The target is a bacterial GIY-YIG domain-containing protein.

Target sequence: MKSPCVYILSSKTKVLYIGVTSDLEARLWQHKQKKIPGFTTKYDITTLVHLELLPDMMQAIAREKQLKGWVRAKKIALILEHNPHWEDLSESWYRNSIIIPRDPSTSSG

Starting nanobody, numbered sequentially like the target: QVQLVESGGGVVQPGRSLRLSCAASGSTSLIFEMGWYRQAPGKQRELVASINTLFSRTNYADSVKGRFTISRDNSKNTMYLQMNSLKPEDTAVYYCYASATDRVLGPGSEVYDYWGQGTQVTVSS

Modelled complex:
Amino acid sequence: MKSPCVYILSSKTKVLYIGVTSDLEARLWQHKQKKIPGFTTKYDITTLVHLELLPDMMQAIAREKQLKGWVRAKKIALILEHNPHWEDLSESWYRNSIIIPRDPSTSSG
Amino acid sequence: QVQLVESGGGVVQPGRSLRLSCAASGSTSLIFEMGWYRQAPGKQRELVASINTLFSRTNYADSVKGRFTISRDNSKNTMYLQMNSLKPEDTAVYYCYASATDRVLGPGSEVYDYWGQGTQVTVSS
Repeated sequence: MKSPCVYILSSKTKVLYIGVTSDLEARLWQHKQKKIPGFTTKYDITTLVHLELLPDMMQAIAREKQLKGWVRAKKIALILEHNPHWEDLSESWYRNSIIIPRDPSTSSG
Repeated sequence: QVQLVESGGGVVQPGRSLRLSCAASGSTSLIFEMGWYRQAPGKQRELVASINTLFSRTNYADSVKGRFTISRDNSKNTMYLQMNSLKPEDTAVYYCYASATDRVLGPGSEVYDYWGQGTQVTVSS
């Protein structure tokens, strides 16, 4: 299943990079191995701090363009709304949300 | 928004195999996790296996490790549970589940769970 998404990466000093992909795992691996030339390699921007899933790549690209037009303060506010502790979502999300069993009697669609 | 349909359950002898299928439809691009729970009569339901759809990471209950394998076919929005070396203790109703979000995925995000109707697996002589 391809997963169109828009993501924000952060450096240790909170320099931000906004990207779009349909294969998040492969793209994050490329960023962490510094195999994508340019801005993120120059500033060591590898921490996944924001993630949005979209229905298709057209919508993901449109959202990416929208976010790139925002001032820094607005981007930070968006990140903090859903990730108040600036966690690496590729690491902490795995440890907390995927392993915890869910009760079918308390969730239904 | 998401509908799940299981198939592949049945009655089999110990030591045999079954493959369960779960077809997902609707807003499937928003799913970040899928998997299987099971519930035997008089027991609490338990996680059997799960897969993260973004990072392709799997998790298995200890009781099924080495015997069961979860996998996906992205072209068909279908998830499978291959169940080998079945034992009478595996007898249960098996439920497919999926977890999805509205858009943003992170610690503070709303998560919505979706469940299938269940398929019976019976392992007996």

All structures and effects described here are computed, and none has been confirmed by experiment.

The first round applies L54F+R103Y to the nanobody. In CDR2, L54 rests against the target's L53. In CDR3, R103 forms a salt bridge with target E52 and a backbone hydrogen bond with L53, despite lying near the like-charged R63. The variant is predicted to be a far weaker binder, and it has no reliable pose. Losing the salt bridge is a plausible cause, though either swap could be responsible.

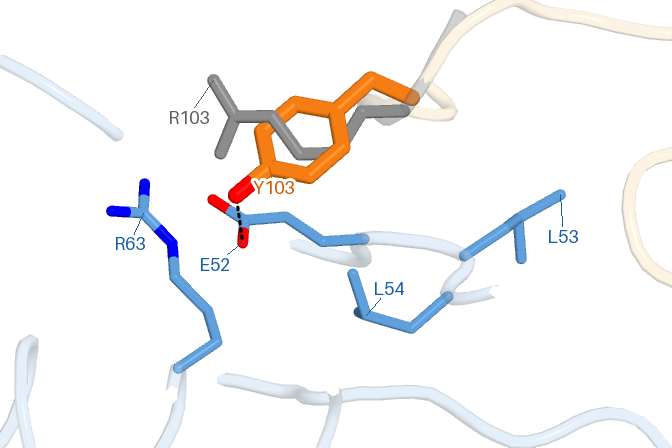
R103Y beside target E52, L53, L54 and R63, with the old side chain in gray, the new one in orange and target residues in blue. Each close-up shows one of several predicted models, with close polar atoms joined by dashes; the discussion ignores those that don't recur across predictions.

The starting design remains the incumbent and receives L30E+N59S. L30, in CDR1, lies against target L53, while N59, in CDR2, has no stable contact. Following these swaps, predicted binding is reduced. The binder cannot be placed with confidence, but a carboxylate probably makes a poor neighbor for the target's leucine.

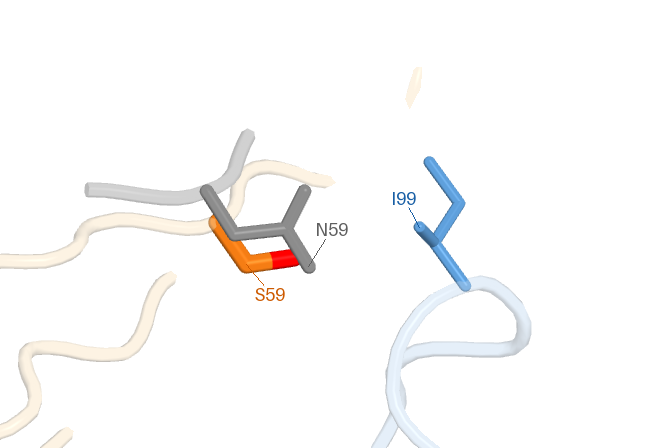
N59S with target I99.

Round three tests V104Y+Y114F, both in CDR3. V104 sits against target H50, E52 and H82, and Y114 makes no lasting contact. Once the pair is introduced, the modelled interaction strengthens, and the variant becomes the incumbent. Y104 keeps the same partners and F114 stays clear of the target. This suggests that the gain comes from position 104, where a ring with a polar tip could cover the histidines and glutamate better than valine does.

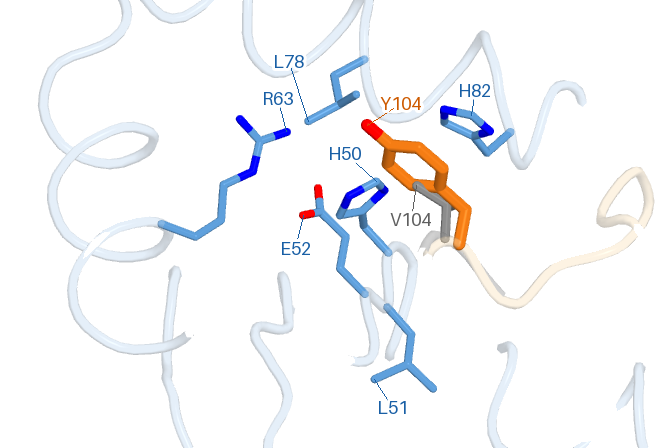
V104Y among target H50, E52 and H82.

In E33Q+N59Y, the CDR1 residue E33 touches target I98, whereas N59 has no regular partner. The variant is predicted to bind about as well as the incumbent and is not kept. Q33 touches target I99 instead, Y59 finds no partner, and binder Y97 gains contact with target P101. The charge at position 33 therefore seems dispensable.

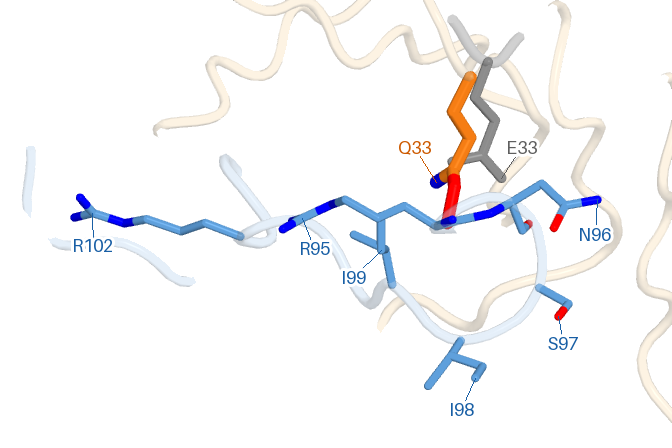
E33Q near target I98 and I99.

Round five combines N59A+Y104W, replacing the unengaged asparagine and the tyrosine that lies against target H50, E52 and H82. Following this change, computed binding is reduced. A59 only grazes target N96, while W104 hydrogen-bonds to H82 but leaves H50. Binder R57 and P107 also lose their packing against target Y94 and N83, respectively. The larger indole may fit less well and disturb the surrounding loops.

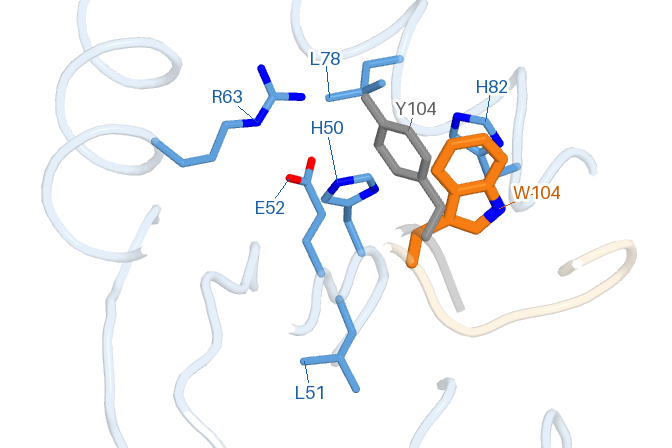
Y104W among target H50, E52 and H82.

N52R+L54Y+T101Y+Y104F alters CDR2 and CDR3 together. Binder N52 touches target Y94, L54 and T101 both touch target L53, and Y104 occupies its histidine-lined site. With these swaps in place, the predicted interaction weakens sharply. No dependable pose emerges. Two tyrosines may crowd L53, but the effects of the individual swaps cannot be separated.

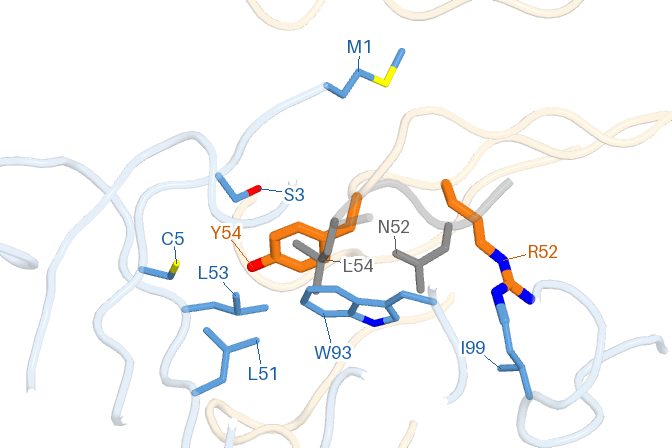
L54Y and N52R near target L51, L53 and W93.

Round seven introduces L30F+I31L+E33D+L54N. In the incumbent, L30 contacts target L53 and L54, I31 has no steady partner, E33 meets target I98, and the binder's own L54 meets target L53. This variant is expected to be a much weaker binder, and its placement is uncertain. Replacing the leucines around target L53 with a bulky ring and a polar amide could spoil the hydrophobic fit.

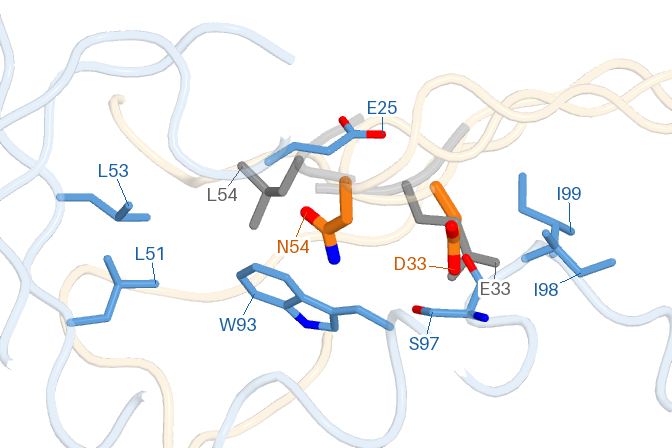
L54N and E33D with target L53, W93 and I98.

Next comes S29D+T53H+S56Y+R57M. S29, in CDR1, hydrogen-bonds to the backbone of target L54 and P55 and packs against the proline. In CDR2, T53 brushes target S3, S56 hydrogen-bonds to target E25, and R57 bonds to the backbone of target S90 while lying against Y94. Following the swaps, modelled binding is greatly reduced, with no trustworthy pose. Removing or displacing several hydrogen-bond donors at once is a likely reason.

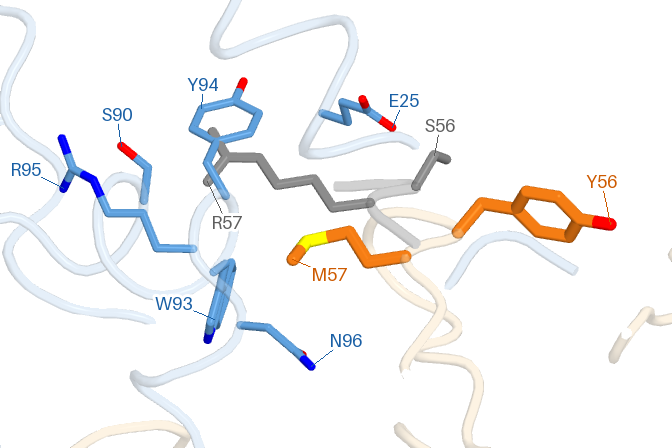
R57M and S56Y near target E25, S90 and Y94.

Round nine makes the CDR3 swaps S99R+P107H. S99 has no consistent contact, and P107 rests on target N83. Once both are introduced, the computed interaction strengthens, giving a new incumbent. R99 lightly touches target S97 and I98, while H107 packs against target H82 and P84 and hydrogen-bonds to H82 through its own backbone. Unlike proline, histidine has a backbone NH to donate, which may help, although the longer reach of arginine could also explain the gain.

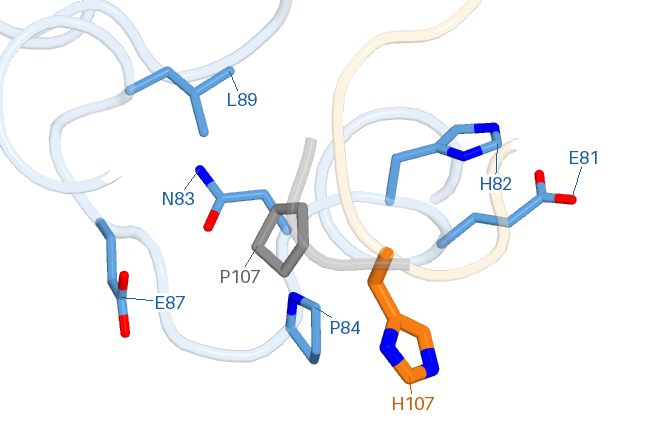
P107H beside target H82, N83 and P84.

I31V+L54F changes two binder residues at target L53, which I31 grazes and L54 packs against. As a variant of the incumbent, it is predicted to be a far weaker binder. V31 loses its contact, while F54 extends to target S3 and L24 as well as L53. These added contacts do not explain the decline, but L54F also features in the first round, which suggests that the ring is poorly accommodated.

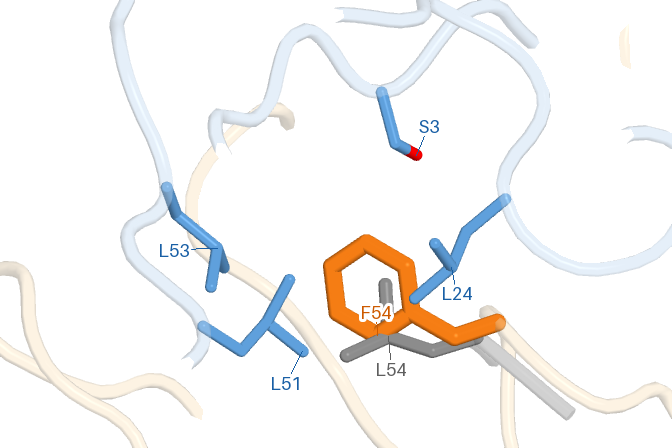
L54F among target S3, L24 and L53.

Round eleven tests H107L+F114Y. H107 holds target H82 through its backbone and packs on H82 and P84, while F114 has no stable contact. Following the pair, predicted binding is essentially unaltered, and the incumbent stays. L107 reproduces the histidine's contacts and Y114 remains unengaged, though the pose shifts and binder R57 loses its bond to target S90. The imidazole at position 107 thus appears unnecessary.

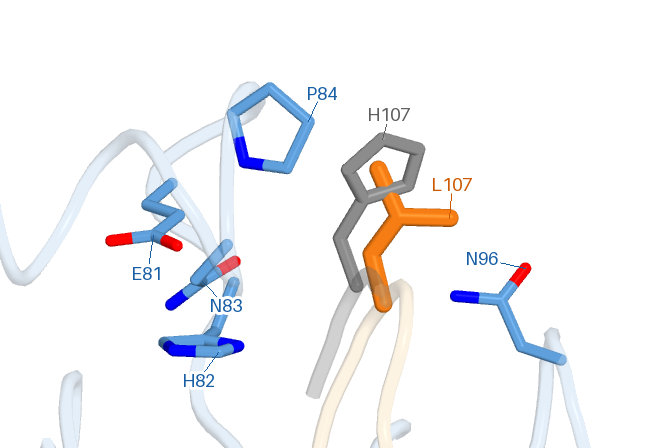
H107L beside target H82 and P84.

In N52M+S109Y, both original residues make only marginal contacts, N52 with target W93 and the CDR3 residue S109 with target H82. Once they are replaced, the modelled interaction weakens greatly. M52 packs against W93 and Y94, but Y109 has no steady partner, and binder L30 and F55 lose contact with target L54 and L48, respectively. The larger side chains may unsettle packing elsewhere.

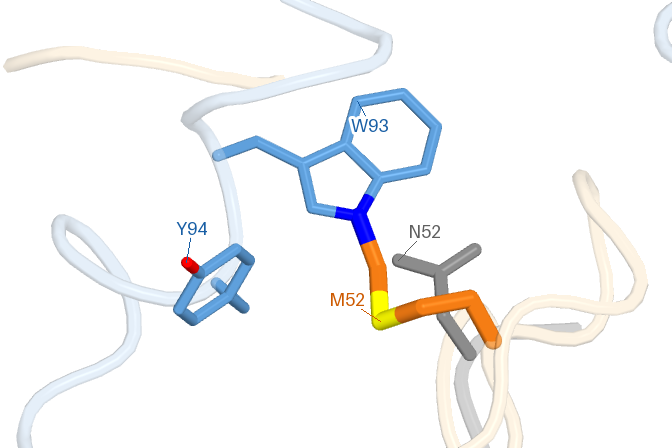
N52M against target W93 and Y94.

Round thirteen applies L54I+N59H+R99Q+S109F. Binder L54 lies against target L53, and the others make light contacts: N59 with target Y94, R99 with S97 and I98, and S109 with H82. The variant is expected to be a weaker binder. I54 adds target L24 and W93, H59 still grazes Y94, and Q99 brushes I99. F109 no longer reaches H82, and binder H107 loses a hydrogen bond to it. Weaker anchoring there may contribute, as may the loss of arginine.

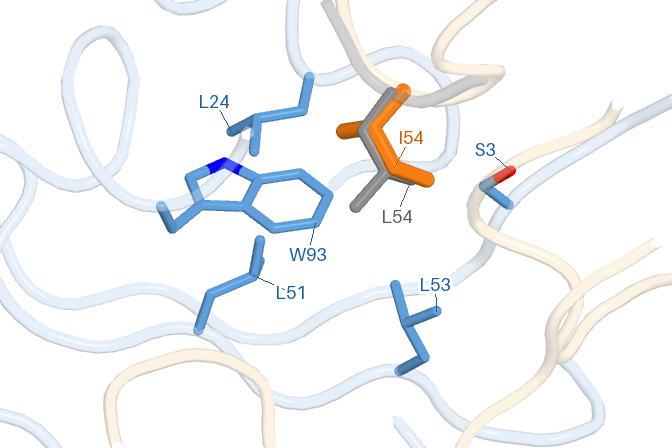
L54I among target L24, L53 and W93.

R99E+F114Y reverses the charge of the residue that skims target S97 and I98 and restores a hydroxyl at the unengaged position 114. Following these swaps, computed binding is reduced. E99 forms a salt bridge with target R102, and Y114 still has no partner. Since F114Y is tolerated in round eleven, R99E is the likelier cause, and its salt bridge apparently does not make up for the arginine.

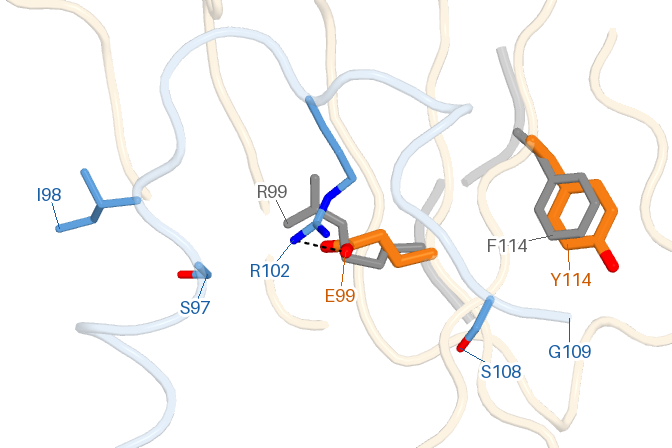
R99E and F114Y with target S97, I98, R102, S108 and G109.

Round fifteen combines F55L+T101V+H107P+F114Y. F55, in CDR2, packs against target L24, L28, L48 and S90. T101 touches target L53, H107 holds target H82 and P84, and F114 is free. Once the swaps are introduced, the predicted interaction strengthens, and this design becomes the incumbent. In a shifted pose, L55 meets target L24, S90 and W93, V101 stays on L53, P107 rests on N83 and L89, and Y114 grazes S108 and G109.

Elsewhere, binder L54 gains a backbone hydrogen bond with target E25, R99 bonds to the backbone of target N96, and R103 packs against target L54. The smaller leucine may let CDR2 settle closer, and valine may suit a hydrophobic neighbor better than threonine, but no swap is tested alone.

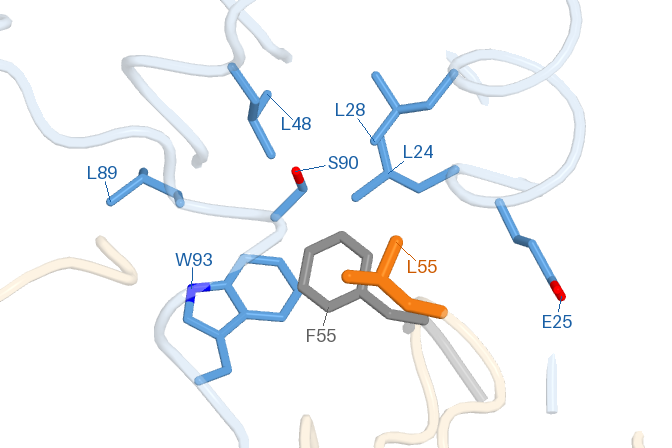
F55L among target L24, L28, L48, S90 and W93.

S29Y+R103Y+P107M+Y114T follows. S29 bonds to the backbone of target L54 and touches P55, while R103 pairs with target E52, bonds to the L53 backbone and packs on L54. P107 lies on target N83 and L89, and Y114 skims S108 and G109. The variant is predicted to be a much weaker binder and has no credible pose. As in the first round, losing the E52 salt bridge is a possible cause, here along with the serine's hydrogen bond.

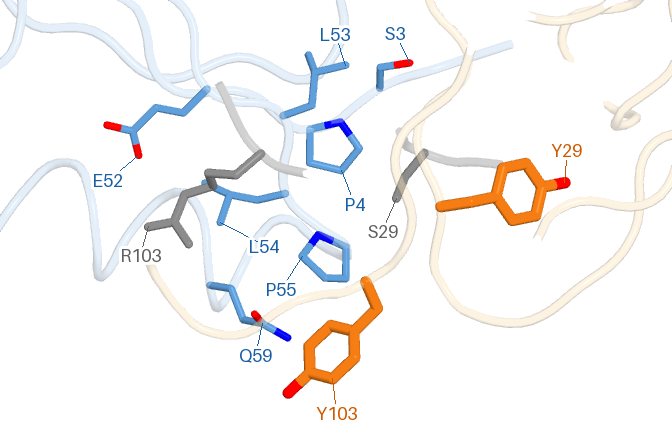
R103Y and S29Y, laid onto the incumbent's pose, with target E52, L53, L54 and P55.

The best design overall is that of round fifteen. It carries F55L+S99R+T101V+V104Y relative to the start, positions 107 and 114 having reverted, and is predicted to bind far better, with a confidently modelled interface.

Its sequence is: QVQLVESGGGVVQPGRSLRLSCAASGSTSLIFEMGWYRQAPGKQRELVASINTLLSRTNYADSVKGRFTISRDNSKNTMYLQMNSLKPEDTAVYYCYARAVDRYLGPGSEVYDYWGQGTQVTVSS

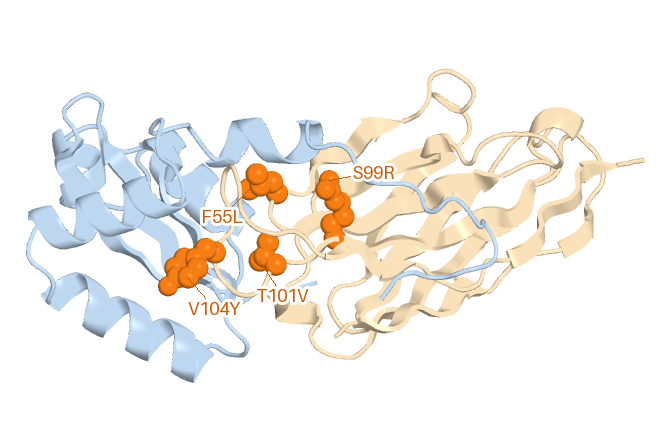
The whole final complex, with the target in pale blue, the binder in pale orange and side chains that differ from the start as orange spheres.

The predictions favor a binder whose CDR3 runs along the target's H50–L54 strand, with backbone hydrogen bonds from positions 103 and 105, arginine at 103 facing E52, and tyrosine at 104 against H50 and H82. They favor moderately sized aliphatic side chains at binder positions 30, 54, 55, 101 and 105, covering target L24, L51, L53 and W93. Around these, binder S29, S56, R57 and R99 donate hydrogen bonds to target L54, E25, S90 and N96, respectively, while Y37, R45, Y97 and W115 pack against the target's I98–P104 segment. Positions 107 and 114 appear more permissive.

Although the swaps are always tested in combination, the predictions argue against replacing binder L54 or R103, placing an acid at 30 or 99, enlarging 104 to tryptophan, or adding bulk at 29, 52 or 109. On this surface they favor close fit and preserved polar anchors over larger side chains that simply touch more of the target.